The target is a bacterial Rho-binding antiterminator: MKPEADQAYIPISCSIHDELLAAVMAKEPCELDCLSESGTMTRICGRIVDVYSRVGAEYLQLEDGTTLRLDRLRKFNGKSVHPA

The starting antibody Fv, numbered sequentially along each chain: VH: DVQLQESGPSLVKPSQTLSLTCSVTGDSITDDDWSWIRKFPGNRLEYMGYVSYRGYTYYNPSLKSRISITRDTSKNQYYLDLNSVTTEDTATYYCANRFGEYWGQGTLVTVSA VL: DIVLTQSPATLSVTPGNSVSLSCRASQSISKSLHWYQQKSHESPRLLIKAADELESGIPSRFSGSGSGTDFTLSINSVETEDFGMYFCQQSYFKQHTFGGGTKLEIK

Predicted complex (target, then binder):
């Protein structure tokens, strides 16, 4: 069981959520730059098939079953999710 | 301490609309996706659909022309409407969050003339 | 639609012995397979999520394994409160589907 890493989850903005949902509808592969649990930036590529909330945190799911908690997302198709 | 409780009629006549309410306490319904699931006689479970934390819906294709799932965030409730029921819709209906961490107690709905 | 096939349909066991329950998916669902227990007149209770993650509050005698198409729920040293129905469920697609269940009963 993963320890409770986040005591206060901060949701992504409505505009970023809308872009992710648009990507789901477009069915196009996306590039996601994410912060790993160790603090290392990694790139994940694939088609986003779902965006959802589960027990207070937001996630996306890729076509291959990979899930990503959205507070770790840093770039979406090269675009920063947060101001640099 | 999230708790879910189904309410609504236990008997519905054929061709009518089955309407159920799920009341959620202990958390806001804007913090999860919320689903309806039913269990037929003979222990077969069917996922009916969900409403997302942002209000978007997904419906089981086999039910798509008859089902509606809505919510009222001010009452912290979400709802099932199933139109044009037949005796084949007799089942125990459960509300649950989308991924099954929390379930209501279930309510038996019988469709009978 | 993803079909989940559970076997056996009924499993008789003497308390204290260990058992394994099988769930097979009609196509790969990665690790998006979850296990529930349902006792008579109760709601389903999540036991294992994501194939092998034990849900909080579930006794450690329960464990899960598998990925892709073949999944197993194991119960070490079955206790009398463990008898009931067990269902697998996939969440890989938005249309979640359930297996037909395995009834665990006293031998």
């Amino acid at each position: 069981m993963k320890p409770e890493a986040d005591q206060a989850y901060i949701p992504i903005s409505c505009s970023i959520h809308d872009e992710l949902l648009a990507a789901v509808m477009a069915k196009e592969p996306c590039e996601l730059d994410c912060l790993s649990e160790s603090g290392t930036m990694t790139r994940i590529c694939g088609r986003i098939v779902d965006v959802y909330s589960r027990v207070g945190a937001e996630y996306l799911q890729l076509e291959d079953g990979t899930t990503l908690r959205l507070d770790r997302l840093r770039k979406f198709n090269g675009k920063s999710v947060h101001p640099a | 301490d999230v708790q879910l409780q189904e309410s609504g009629p236990s008997l519905v006549k054929p061709s009518q609309t089955l309407s159920l309410t799920c009341s959620v306490t202990g958390d806001s319904i804007t913090d999860d996706d919320w689903s309806w699931i039913r269990k037929f006689p003979g222990n077969r479970l069917e996922y009916m659909g969900y409403v997302s934390y942002r209000g978007y819906t997904y419906y089981n294709p086999s039910l798509k022309s008859r089902i509606s799932i809505t919510r009222d965030t001010s009452k912290n409730q979400y709802y099932l409407d199933l139109n044009s029921v037949t005796t084949e819709d007799t089942a125990t209906y459960y509300c649950a969050n989308r991924f099954g961490e929390y379930w209501g107690q279930g309510t038996l709905v019988t469709v009978s003339a | 639609d993803i079909v989940l096939t559970q076997s056996p349909a009924t499993l008789s066991v003497t308390p204290g012995n260990s058992v394994s329950l099988s769930c097979r998916a009609s196509q790969s669902i990665s690790k998006s397979l979850h296990w529930y227990q349902q006792k008579s007149h109760e709601s389903p209770r999540l036991l294992i999520k994501a194939a092998d993650e034990l849900e909080s509050g579930i006794p450690s005698r329960f464990s899960g394994s598998g990925s892709g198409t073949d999944f197993t729920l194991s119960i070490n040293s079955v206790e009398t409160e463990d008898f009931g129905m067990y269902f697998c469920q996939q969440s890989y697609f938005k249309q979640h589907t359930f297996g037909g269940g395995t009834k665990l009963e006293i031998k």

All structures and binding changes here are a computational model's predictions, not experimental observations.

## Design 1: light-chain Y92->L

Summary for light-chain Y92->L: a neutral change in predicted binding. This CDR-L3 substitution trades an aromatic ring for a smaller aliphatic group. Neither version docks reliably, so there are no contacts to compare, and the starting design remains the baseline.

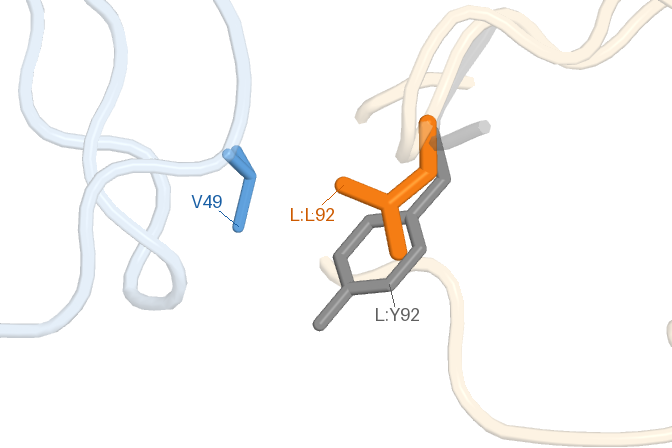
Light-chain Y92->L near target V49, with the old binder overlaid on the new pose, the old side chain gray, the new one orange and the target blue. The close-ups each come from a single predicted structure, whose polar contacts are dashed; a bond that most other predictions lack is treated as absent in the text.

## Design 2: heavy-chain N97->V/F99->L

Modelled with the target, heavy-chain N97->V/F99->L is seemingly a weaker binder than the baseline. CDR-H3 gives up an amide and an aromatic ring, but the pose remains too uncertain to explain the decline.

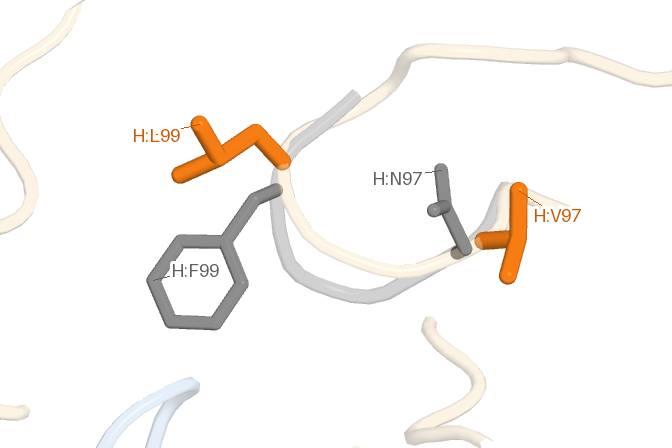
Heavy-chain N97->V/F99->L, with the old binder overlaid on the new pose.

## Design 3: heavy-chain F99->P

Predicted affinity for heavy-chain F99->P goes down. Again there is no trustworthy pose. Proline constrains the backbone, although the lost CDR-H3 ring, common to this design and the last, may be what matters. F99 stays.

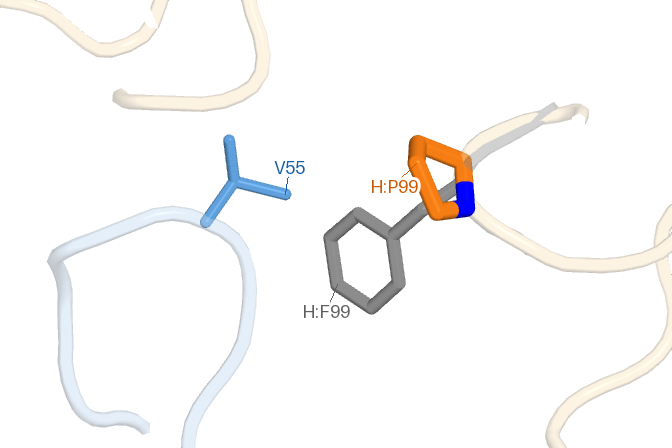
Heavy-chain F99->P near target V55, with the old binder overlaid on the new pose.

## Design 4: heavy-chain D33->Y

Heavy-chain D33->Y amounts to a predicted setback. A bulky aromatic replaces a short acid in CDR-H1, with no dependable contacts to interpret either way. The baseline is unchanged.

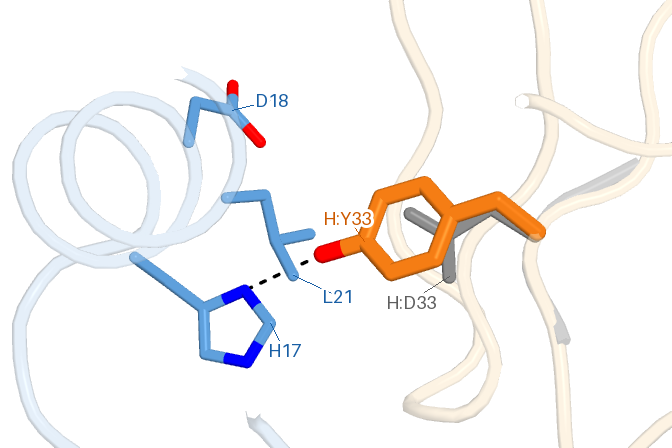
Heavy-chain D33->Y near target H17, D18 and L21, with the old binder overlaid on the new pose.

## Design 5: heavy-chain Y53->N

In the modelled complex, heavy-chain Y53->N looks like a stronger binder. The antibody now adopts a well-defined pose, with N53 in CDR-H2 resting against target S53 and hydrogen bonding to target E58. A compact amide plausibly fits this polar spot better than tyrosine. This becomes the baseline.

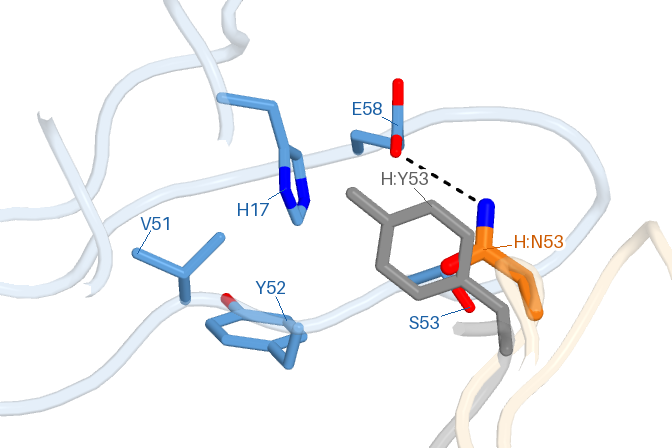
Heavy-chain Y53->N among target H17, Y52, S53 and E58.

## Design 6: heavy-chain D31->W/D33->E

Predicted affinity for heavy-chain D31->W/D33->E falls. In CDR-H1, W31 preserves aspartate's backbone hydrogen bond and packing with target G56. D33, however, hydrogen bonds to both the backbone and side chain of target S53, whereas E33 only leans against target Y52. That lost network is the likelier cause, though the substitutions are not separated. Neither is kept.

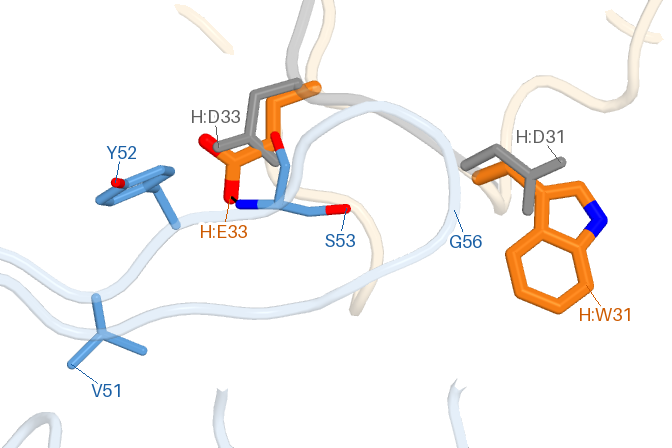
Heavy-chain D31->W/D33->E beside target Y52, S53 and G56.

## Design 7: heavy-chain D31->N/R54->K

Summary for heavy-chain D31->N/R54->K: a large predicted setback. In the baseline, heavy-chain R54 in CDR-H2 hydrogen bonds to the target's I12 backbone, lies against its H17 and forms a salt bridge with its E58. The variant no longer docks convincingly. Lysine retains the charge but perhaps cannot replace arginine's broad, flat guanidinium group; changing D31 beside target G56 may also contribute. The baseline stands.

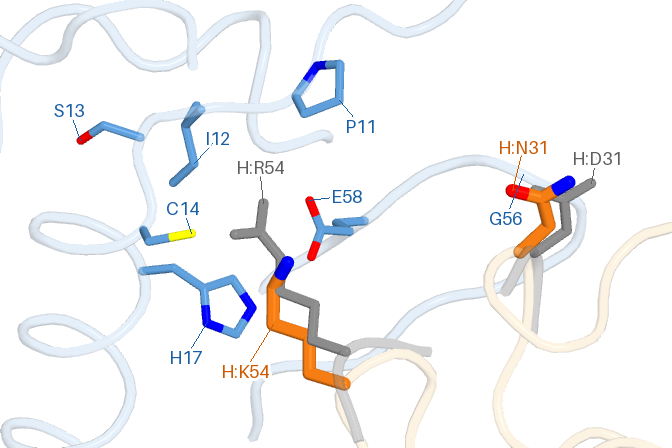
Heavy-chain D31->N/R54->K with target I12, H17, G56 and E58.

## Design 8: heavy-chain R98->D/E101->W

As modelled, heavy-chain R98->D/E101->W appears to be a far weaker binder. The baseline's CDR-H3 forms salt bridges from R98 to target D50 and from E101 to target R54. Reversing one charge and removing the other probably destroys this complementarity, and no reliable pose survives. Both substitutions are dropped.

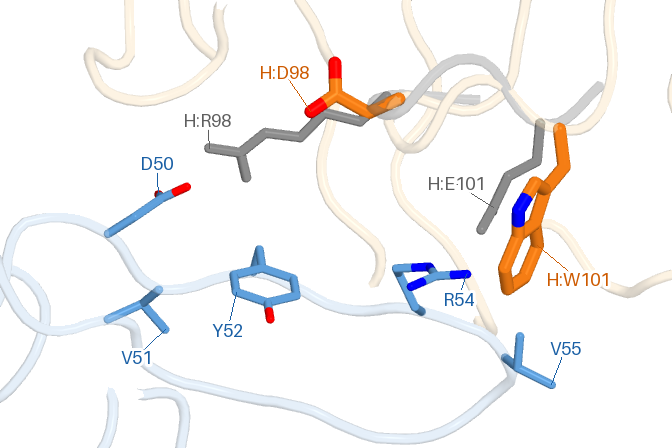
Heavy-chain R98->D/E101->W overlaid on the earlier pose, near target D50, Y52 and R54.

## Design 9: heavy-chain R98->K/light-chain Y92->L

Predicted affinity for heavy-chain R98->K/light-chain Y92->L goes up. K98 keeps the salt bridge to target D50 and adds packing against target Y52. Light-chain Y92's hydrogen bond to the target E63 backbone gives way to L92 nestling against target V49, Q61 and E63, with its own backbone bonding to Q61. Light-chain F93 also gains contact with V49.

Closer packing may explain the gain, but neither substitution can claim it alone: Y92->L was neutral in design 1, in a background without a settled pose. Both enter the baseline.

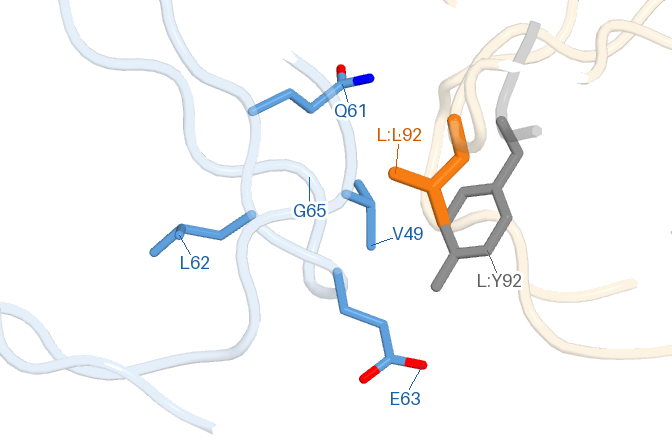
Light-chain Y92->L among target V49, Q61 and E63.

## Design 10: light-chain S91->K

Light-chain S91->K comes out as a computed setback. The backbone of S91 in CDR-L3 hydrogen bonds to target Q61, which K91 merely grazes. Heavy-chain K98 also loses its packing against target Y52, suggesting that the longer side chain disturbs the surrounding fit. S91 stays.

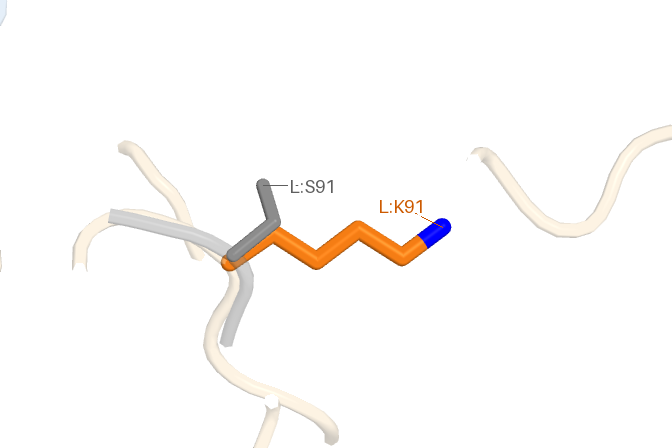
Close-up of light-chain S91->K.

## Design 11: heavy-chain R54->L

Modelled with the target, heavy-chain R54->L is seemingly a much weaker binder. Leucine can supply neither the salt bridge to target E58 nor the hydrogen bond to target I12, and the docking becomes uncertain. This single substitution points directly to the arginine's importance, and R54 is retained.

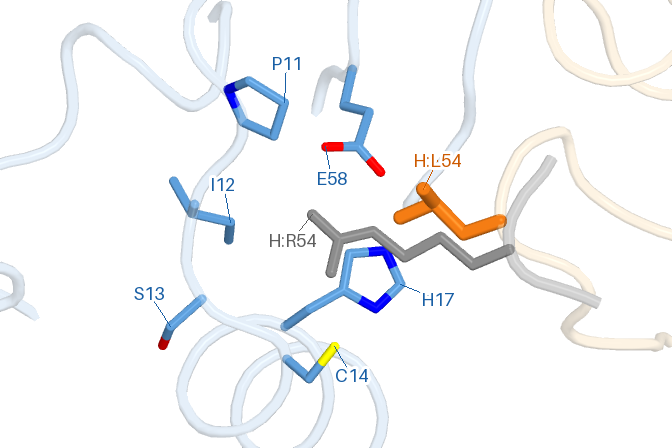
Heavy-chain R54->L overlaid on the earlier pose, near target I12, H17 and E58.

## Design 12: heavy-chain E101->D

Predicted affinity for heavy-chain E101->D rises. Both acids form a salt bridge with target R54, so the contacts alone do not explain the gain. The shorter aspartate might give up less flexibility on binding. D101 joins the baseline.

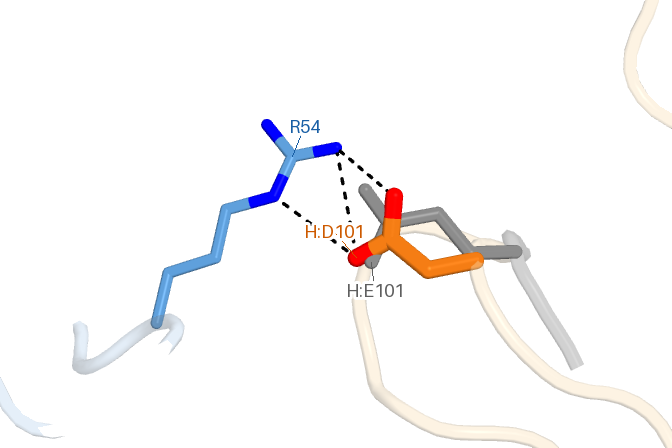
Heavy-chain E101->D beside target R54.

## Design 13: heavy-chain D33->E/light-chain F93->M

Summary for heavy-chain D33->E/light-chain F93->M: a major predicted setback. E33 touches target Y52 and S53 and still bonds to the S53 backbone, but loses the hydrogen bonds to its side chain. In CDR-L3, M93 keeps phenylalanine's contact with target V49 but not E63. Packing also disappears between heavy-chain D31 and target G56, and between heavy-chain K98 and target Y52.

As in design 6, glutamate may be too long, though it is never tested alone. Neither substitution carries forward.

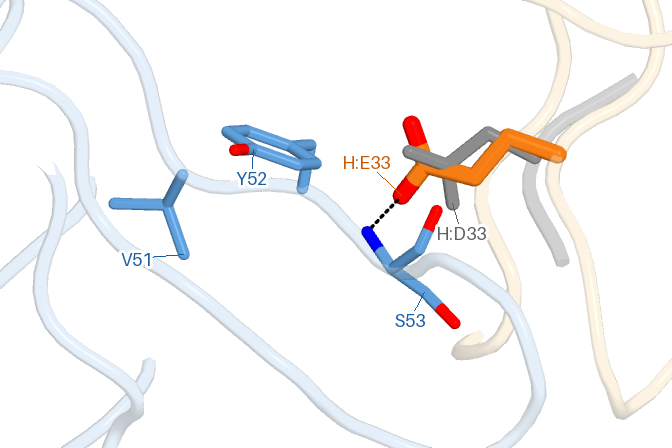
Heavy-chain D33->E beside target V51, Y52 and S53.

## Design 14: heavy-chain D32->P/D101->H

In the model, heavy-chain D32->P/D101->H looks far weaker, and its placement becomes unreliable. Histidine removes the negative charge facing target R54. D32 only brushes target S53, R54 and V55, but proline could distort CDR-H1 between two hydrogen-bonding neighbors. Either might be responsible, and the baseline holds.

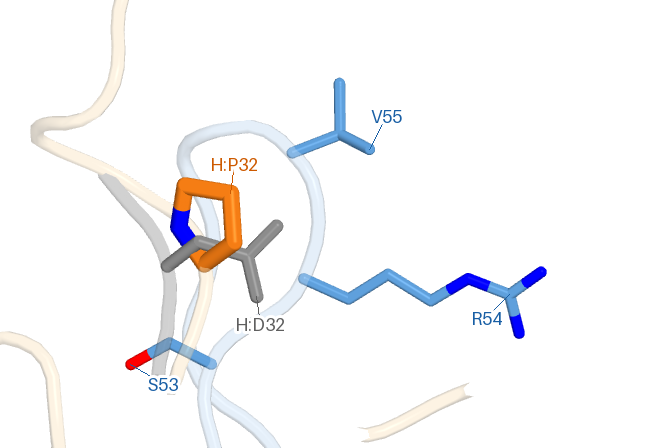
Heavy-chain D32->P near target S53, R54 and V55.

## Design 15: heavy-chain D33->I/R54->I

Predicted affinity for heavy-chain D33->I/R54->I drops sharply. Isoleucine's side chain cannot reproduce D33's hydrogen bonds to target S53 or R54's polar links to target I12 and E58, which probably explains why no credible pose remains. Both substitutions are discarded.

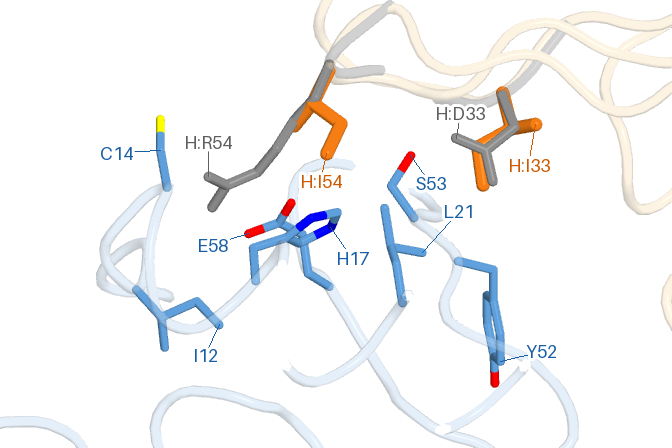
Heavy-chain D33->I/R54->I overlaid on the earlier pose, near target I12, H17, S53 and E58.

## Design 16: heavy-chain D31->R/light-chain S30->A

Heavy-chain D31->R/light-chain S30->A is a predicted improvement. R31 keeps the contacts with target G56 and adds a backbone-to-backbone hydrogen bond with target V55. In CDR-L1, A30 gives up serine's bond to the target D64 backbone and only skims D64 and G65, while light-chain L92 picks up the target V49 contact also seen in design 9.

R31 forms no salt bridge, so better seating of the loops may be the reason, though the credit cannot be divided. Both substitutions are kept.

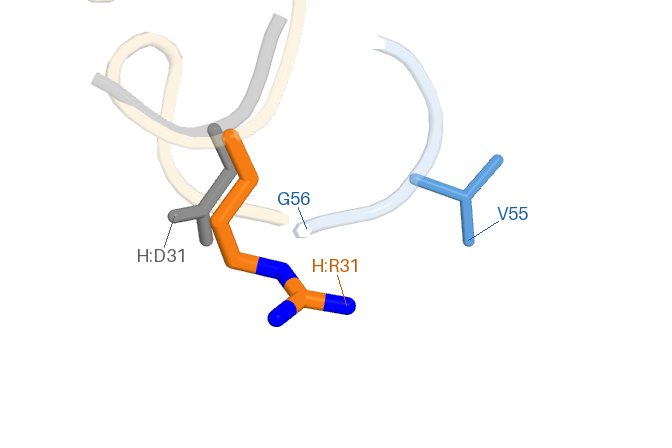
Heavy-chain D31->R beside target V55 and G56.

## What this target wants

Design 16 is the best overall, with a confidently modelled interface and far better predicted binding than the start. It carries heavy-chain D31->R/Y53->N/R98->K/E101->D and light-chain S30->A/Y92->L.

Its sequence: VH: DVQLQESGPSLVKPSQTLSLTCSVTGDSITRDDWSWIRKFPGNRLEYMGYVSNRGYTYYNPSLKSRISITRDTSKNQYYLDLNSVTTEDTATYYCANKFGDYWGQGTLVTVSA VL: DIVLTQSPATLSVTPGNSVSLSCRASQSIAKSLHWYQQKSHESPRLLIKAADELESGIPSRFSGSGSGTDFTLSINSVETEDFGMYFCQQSLFKQHTFGGGTKLEIK

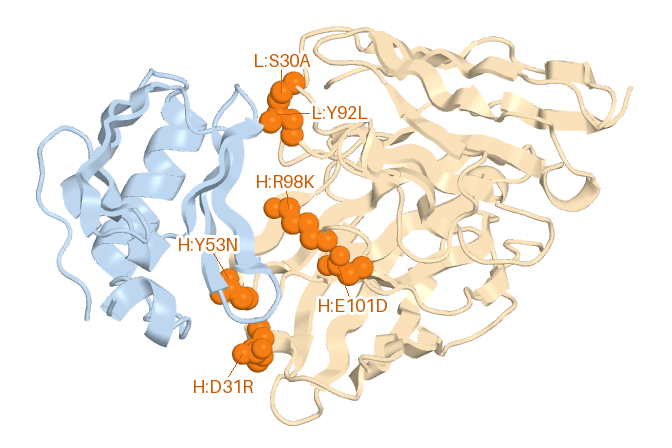
The final complex, with the target pale blue, the binder pale orange and side chains that differ from the start as orange spheres.

The predictions favor close hydrogen bonding along target S53 to G56. Heavy-chain positions 31 to 33 provide it, largely through their backbones, with a short acid at 33 and a compact amide nearby at 53. They also favor matched charges: heavy-chain arginine at 54 for target E58, lysine at 98 for target D50 and aspartate at 101 for target R54.

Aromatic and aliphatic packing surrounds these polar contacts. Heavy-chain Y56 meets target H17 and L21 while hydrogen bonding to D18, and heavy-chain F99 lies against target Y52 and R54. Light-chain L92 and F93 cover target V49, and light-chain K94 touches target D50.

The clearest things to avoid, on these predictions, are an aliphatic residue at heavy-chain 54 and lysine at light-chain 91. Tyrosine at heavy-chain 33 or 53 and proline at 99 also fare worse, though without a pose to show why. Paired substitutions further caution against lengthening heavy-chain D33, putting proline at 32 or abandoning the charges at 98 and 101.